Scientist: The binder covers an exposed strand edge, with nearby loops and part of a helix, on the bacterial UPF0102 protein DRQ17_01990.

The target sequence is: MVHAPYTGGHSDLSPKYRDIGEKTAVDFLLKKGYKILEKNFRFGKLEVDIIALKNDTIVFVEVKRREKSDFGSPEEFVDARKQRRVMKVAKFYMSRNGLFDTHHVRFDVISITGEEILHIEGAYREH

The starting minibinder, 82 residues long, is: PPPPEGGVDLRPFSAFPLRVEASEEALVLNLILDSEEELREAIPIARRLFRARPQFYLPILDAVPPPDGRPRLRVEAARRPQ

Here is the predicted structure of the unmutated complex.
């Protein structure tokens, strides 16, 4: 069973494609030494695909699944509205768990095309 | 000139500091870049290096844009069995 009513955070809304992509990203992060803190974390209408930990850094990860093209698509663009939404979730998560004084925050993108993986560490940042 | 490592043409990266680690298991490219623009340009080039190369699985690309140190791209492509 690839999709379940609830797999992390608050709910899993995805069809099978989101579940597969997120599973691949989780496995990839685990192999790179990350700990997975949350999957599909929701705060109201706001959501983050993966919240992970590496060293003293809490990493908020957006997972993108790309279709193939000869030239490739641009990497996950900085969609300023989405960035602001993820940053709000990050502020809430760090505050609720008392993490601001002890951990750094990083925002990553993982883009998956078939078996190809692109991981952008620090794809955007809080000012 | 002879074909590059494993039949992969690395000449598109000749203008950048590049470290190549080749083994029977994988080809790993480590690029150091000067700007986010160069990183954005390097990624699609790196993707194309392994397209239609049946001796390799599709690559894993790790990109670190500014300002966390110099922009860099690591590309790892595992070799398929003969």

How do they fit together?

Colleague: All structures here are computed, and every verdict on binding is a prediction from scoring a modelled interface, not a measurement. The binder's Pro59, Leu61 and Ala63, in and just before its third strand, form backbone hydrogen bonds with the target's Ile117, His119 and Glu121. Alongside, the binder's first helix sets Ile43 against target Leu118, while its Arg47 makes salt bridges to target Glu75 and Glu116. Each variant is compared with the parent, the best design so far.

Scientist: What does E36R/R40E do in that helix?

Colleague: The modelled interface improves. Binder Glu36 has no steady contact and Arg40 only grazes the target's Phe77, whereas Arg36 and Glu40 both pack against that ring. Their aliphatic stems may cover it while the charged tips stay exposed. Neither mutation can be credited alone, and both carry forward in the new parent.

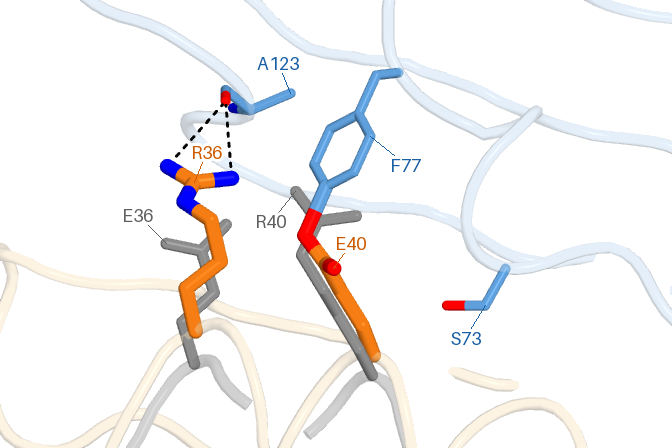
E36R and R40E near target Ser73, Phe77 and Ala123, with old side chains gray, new ones orange and target residues blue. Dashes in these pictures mark polar contacts in a single prediction; a bond that most other predictions lack is treated as absent in the text.

Scientist: And E40Y/I60F, with aromatics in the helix and strand?

Colleague: That is far inferior by the score. Tyr40 leaves target Phe77 to pack on Ile120 and hydrogen-bond to the Ala123 backbone. Phe60 rests on target Phe28, as Ile60 does. Contacts also shift elsewhere, with binder Leu58, Pro59 and Pro67 each losing packing, so the added bulk may displace the binder.

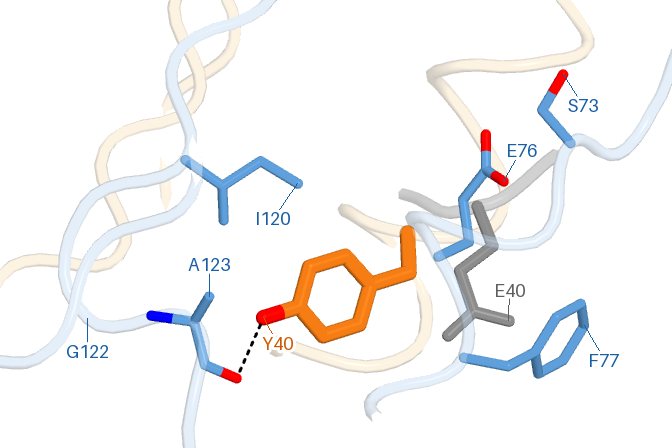
E40Y with target Phe77, Ile120 and Ala123.

Scientist: How does R47Y fare?

Colleague: The modelled interface deteriorates sharply. Tyr47 packs on target Phe71 and Glu116 and hydrogen-bonds to the Ile117 backbone, but cannot keep arginine's salt bridge to Glu116. Binder Arg51 takes up that pairing, yet Pro59 loses its backbone bond to Ile117. The ring appears to disturb the strand pairing. Arg47 stays, despite lying near the target's positive Arg66.

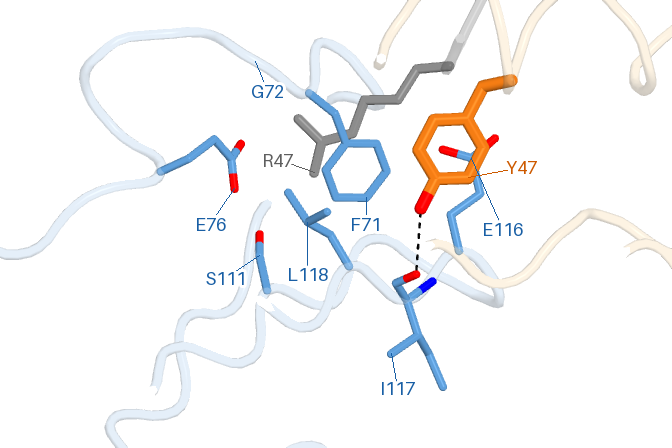
R47Y among target Phe71, Glu116 and Ile117.

Scientist: What about R47K/L58R?

Colleague: By the score, it is much inferior, and the binder has no reliable placement. Lysine keeps the charge at 47 but lacks arginine's broad hydrogen-bonding head. Arg58 replaces a loop leucine that packs on target Glu115 and Glu116. Either mutation could be responsible, so even acidic neighbours don't guarantee that another positive charge helps.

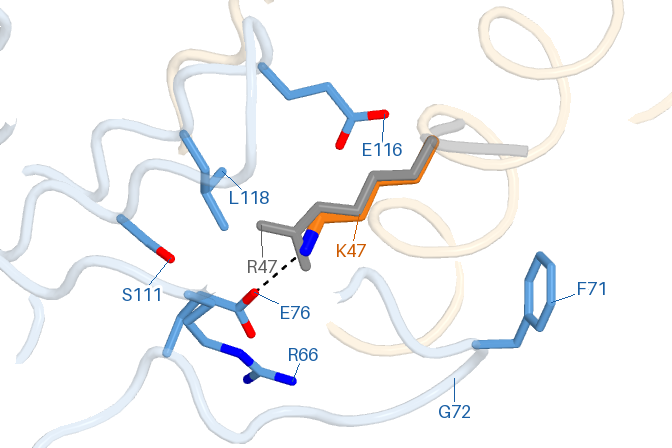
R47K near target Arg66, Phe71 and Glu116.

Scientist: Suppose the variant is E40R/D62G.

Colleague: It is far inferior by the score, with no dependable pose. In the parent, Glu40 touches target Phe77 and Asp62 forms a salt bridge with target Lys32. Glycine removes that charge and may loosen the binder's strand, although the return of arginine at 40 could contribute too.

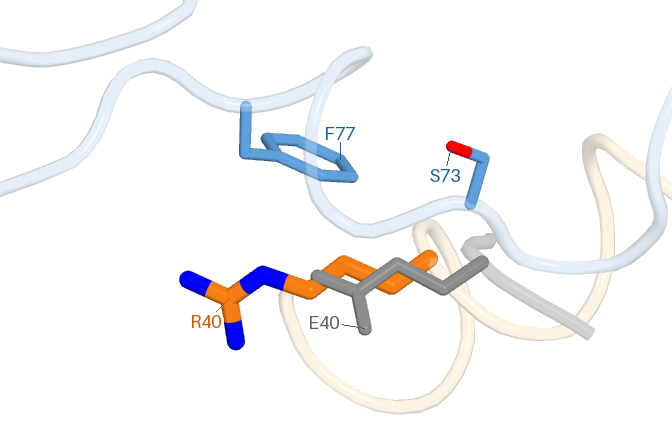
E40R beside target Ser73 and Phe77.

Scientist: What happens with R48H in the first helix?

Colleague: The modelled interface deteriorates. Arg48 only brushes target Asp70, while His48 packs on Phe71. Losing a positive charge near the aspartate might matter, but the contacts don't settle it. An extra contact is not necessarily a gain.

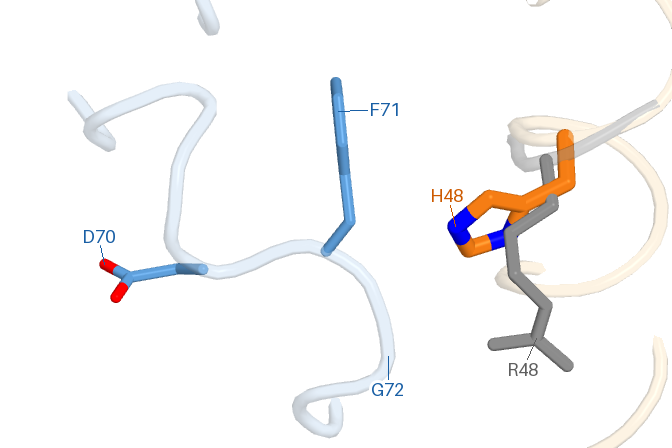
R48H next to target Asp70, Phe71 and Gly72.

Scientist: And E41H, earlier in that helix?

Colleague: It is inferior by the score, and by a wide margin. Neither glutamate nor histidine touches the target steadily, so the contacts offer no explanation. An effect on the binder's own helix is possible.

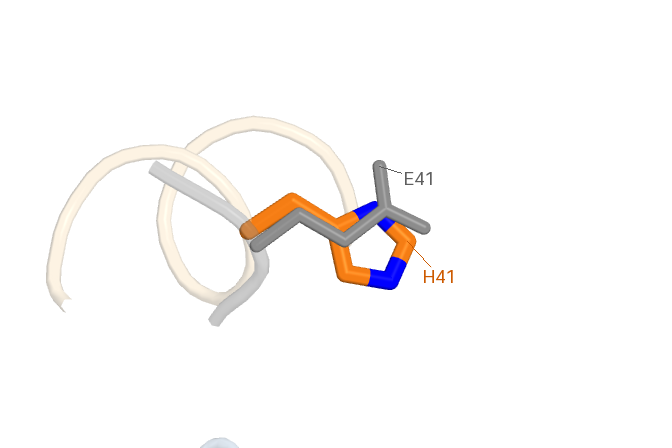
E41H, with no target residue close enough to be drawn.

Scientist: Where does E40G/A63L leave us?

Colleague: With a large deterioration of the modelled interface and no trustworthy pose. Binder Ala63 normally packs on target Ile120 and makes backbone bonds to His119 and Glu121. Leucine may be too large for that close approach. Meanwhile, Gly40 removes the side chain that meets target Phe77 and may weaken the helix, so the cause is uncertain.

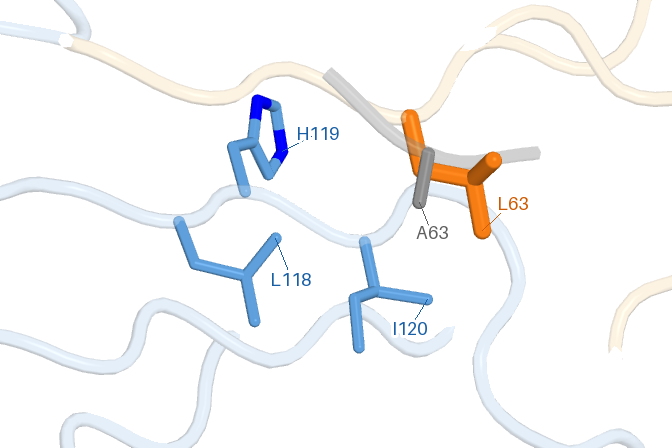
A63L beside target Leu118, His119 and Ile120.

Scientist: What is predicted for R47E/L61N?

Colleague: It is greatly inferior by the score, and the binder's position becomes uncertain. Glu47 would face the target's Glu116 with a like charge where the parent has a salt bridge. Asn61 puts a polar group where leucine packs on Glu116 and Leu118, in the middle of the paired strand. Both are plausible costs.

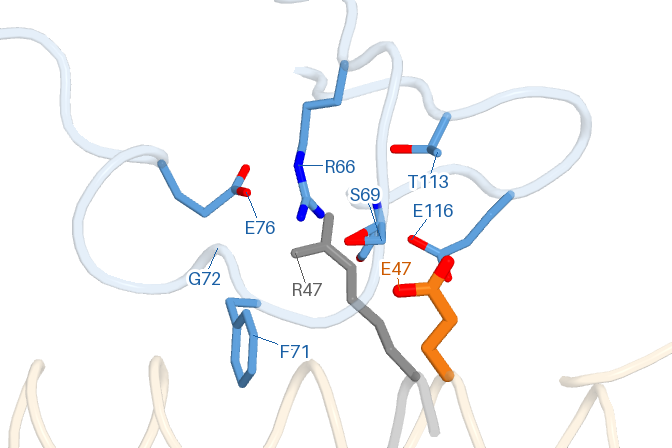
R47E near target Arg66, Glu76 and Glu116, with the variant laid onto the parent's pose.

Scientist: And with aspartate, in R47D/L61N?

Colleague: Again the modelled interface deteriorates severely, leaving no credible pose. The shorter acid cannot restore the bridge to target Glu116 either. Since both variants contain Asn61, neither isolates the effect of reversing the charge at 47.

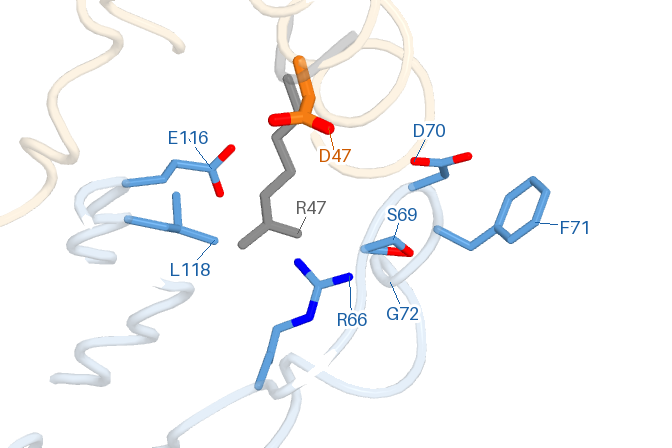
R47D near target Arg66, Phe71 and Glu116, with the variant superimposed on the parent's pose.

Scientist: How about D68Q, in the loop after the strand?

Colleague: It is about level with the parent by the score. Binder Asp68 forms a salt bridge with target Arg125, whereas Gln68 only skims Arg106 and Glu121. That bridge seems dispensable, perhaps because water competes for charges at the rim. The parent keeps Asp68.

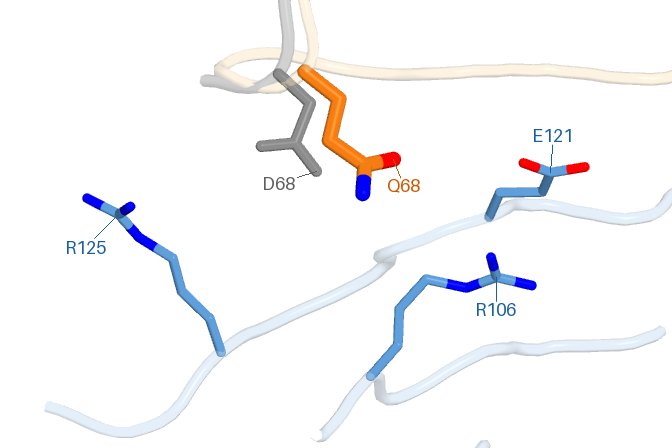
D68Q with target Arg106, Glu121 and Arg125.

Scientist: What comes of P44R/L61V?

Colleague: The variant is far inferior by the score and cannot be placed with confidence. Binder Pro44 has no steady target contact, but arginine adds considerable bulk and charge there. Valine suits strands, yet may be too short to reach target Leu118 as Leu61 does. The two effects can't be separated.

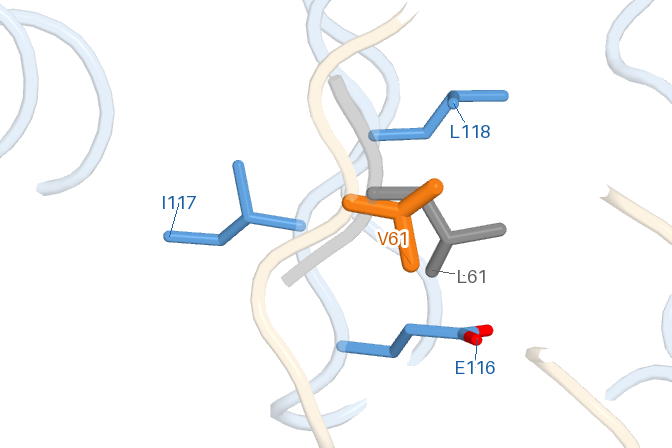
L61V opposite target Glu116, Ile117 and Leu118.

Scientist: And R36E/D62T?

Colleague: The modelled interface deteriorates greatly. With glutamate back at 36, both it and binder Glu40 lose contact with target Phe77. Thr62 packs on target His119 and Glu121 but gives up the salt bridge to Lys32. Both variants lacking Asp62 do poorly, which suggests its charge is useful, though each carries a second mutation.

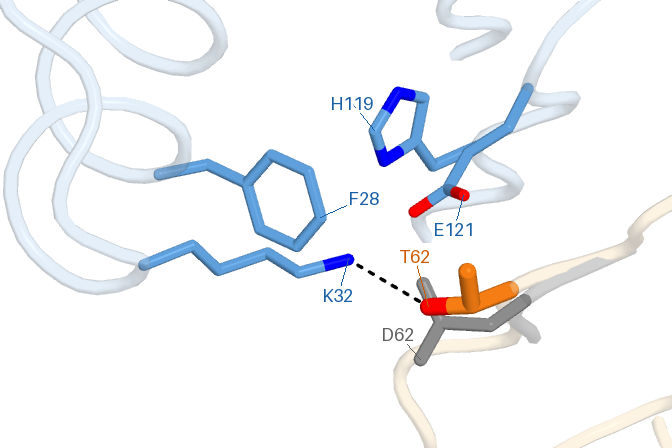
D62T among target Phe28, Lys32, His119 and Glu121.

Scientist: What does L61R do by itself?

Colleague: It is much inferior by the score, with no convincing pose. Here one mutation suffices. Leucine lies against target Leu118 while its backbone bonds to Ile117 and His119. Arginine probably forces a charge into a sheltered, hydrophobic spot, and the nearby Glu116 apparently cannot compensate.

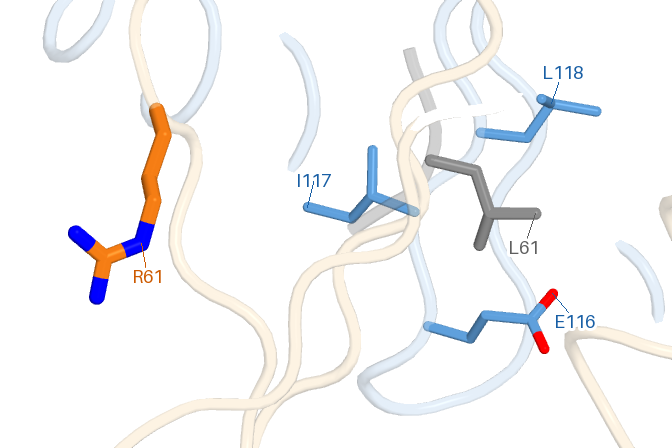
L61R by target Glu116, Ile117 and Leu118, with the variant overlaid on the parent's pose.

Scientist: What about P44G, within the first helix?

Colleague: This variant is superior by the score and becomes the parent. Neither residue contacts the target steadily, and binder Leu61 even loses its packing on Glu116, so direct contacts don't explain the gain. Proline lacks the backbone NH needed for a helical hydrogen bond. Glycine is no strong helix former either, but it restores that group and takes little room, which may let the helix settle against the target.

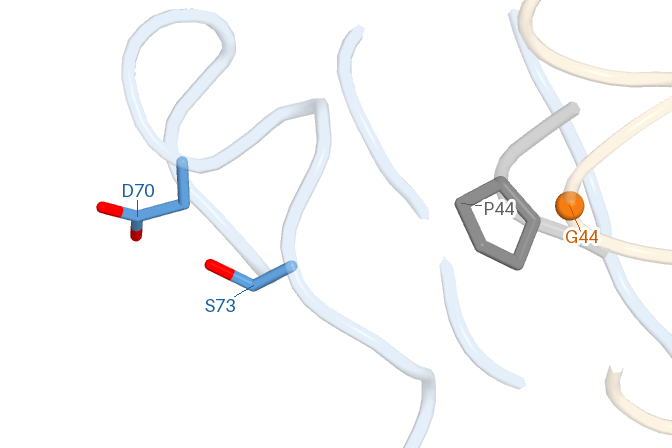
P44G near target Asp70 and Ser73.

Scientist: On that parent, how does L61M/P67E perform?

Colleague: The modelled interface deteriorates, although contacts are added. Met61 keeps the backbone bonds and the packing on target Leu118, and also reaches Glu116. Glu67 packs on target Arg125, as proline does, and adds a salt bridge to it. Losing proline's rigidity in the loop might outweigh that bridge.

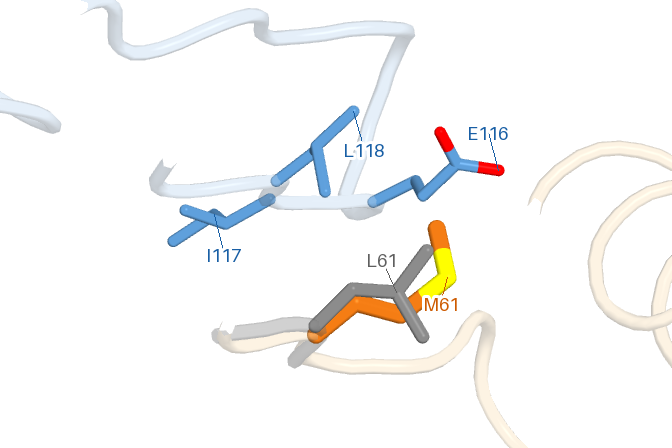
L61M, from the double variant, with target Glu116, Ile117 and Leu118.

Scientist: And L61M alone?

Colleague: The modelled interface is essentially unchanged, and Leu61 stays. Methionine makes the same contacts as in the double variant, so another long hydrophobic side chain seems acceptable against target Leu118. That points to P67E as the source of the preceding loss, at least alongside Met61.

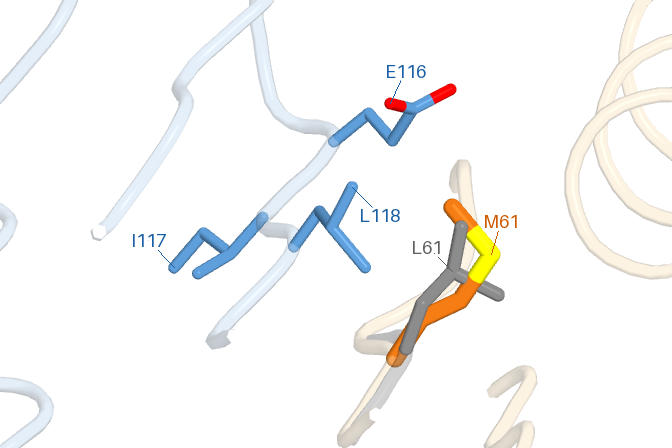
L61M alone, facing target Glu116, Ile117 and Leu118.

Scientist: What happens with E40K?

Colleague: By the score it is roughly equal to the parent, which keeps Glu40. Lys40 leaves target Phe77 and only just reaches Pro74, and binder Arg36 loses Phe77 as well. So with Gly44 present, neither the negative charge at 40 nor the packing on that ring appears essential. That tempers the packing explanation for E36R/R40E.

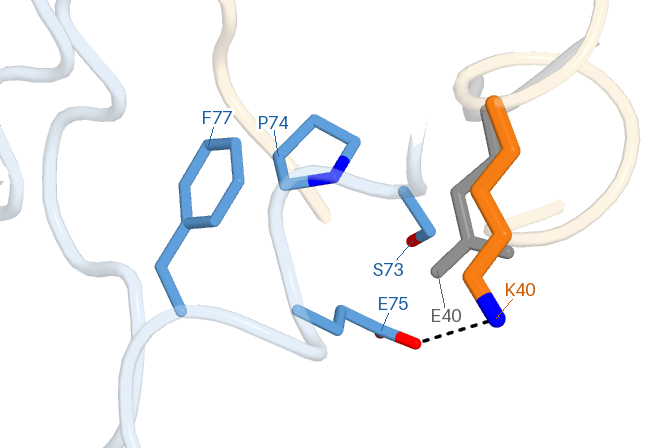
E40K near target Ser73, Pro74, Glu75 and Phe77.

Scientist: Which design is best overall?

Colleague: The one carrying E36R/R40E/P44G. It is far superior to the start by the score, and its interface is predicted with confidence. The strand pairing remains, and binder Arg47 bridges target Glu75 and Glu116. Arg47 and Arg51 also pack on target Phe71, while binder Arg80 pairs with Glu115.

Its sequence is: PPPPEGGVDLRPFSAFPLRVEASEEALVLNLILDSREELEEAIGIARRLFRARPQFYLPILDAVPPPDGRPRLRVEAARRPQ

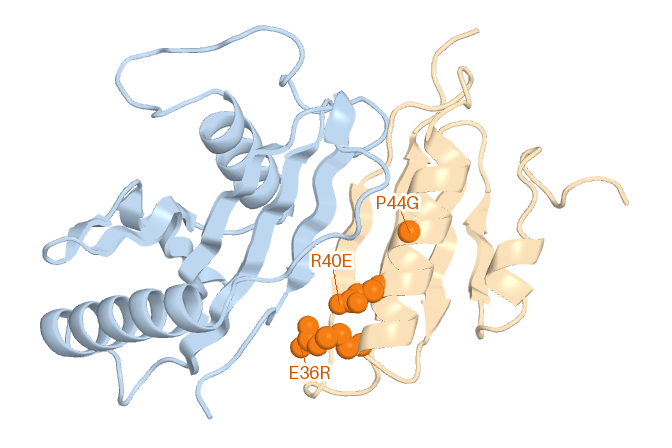
The whole final complex, with the target pale blue, the binder pale orange and side chains that differ from the start as orange spheres.

Scientist: So what does this target want from a binder?

Colleague: The predictions favor a strand paired with target Ile117, His119 and Glu121 through the backbone of binder residues 59, 61 and 63. Position 61 suits leucine or methionine against target Leu118, and arginine there is best avoided. The modelled contacts also support Ile60 on target Phe28, Asp62 beside Lys32 and a small Ala63 against Ile120, though none of these is changed in isolation.

In the helix, they favor Arg47 facing target Glu116, Ile43 left against Leu118, and glycine over proline at 44. Arg36 with Glu40 is a favorable pair near target Phe77, although lysine at 40 is tolerated. In the loop, Pro67 is preferred to glutamate, while the charge at 68 looks optional. Tyrosine at 47 and histidine at 41 or 48 are disfavored. Above all, the predictions argue against trading the strand pairing and its neighbouring salt bridges for extra contacts elsewhere.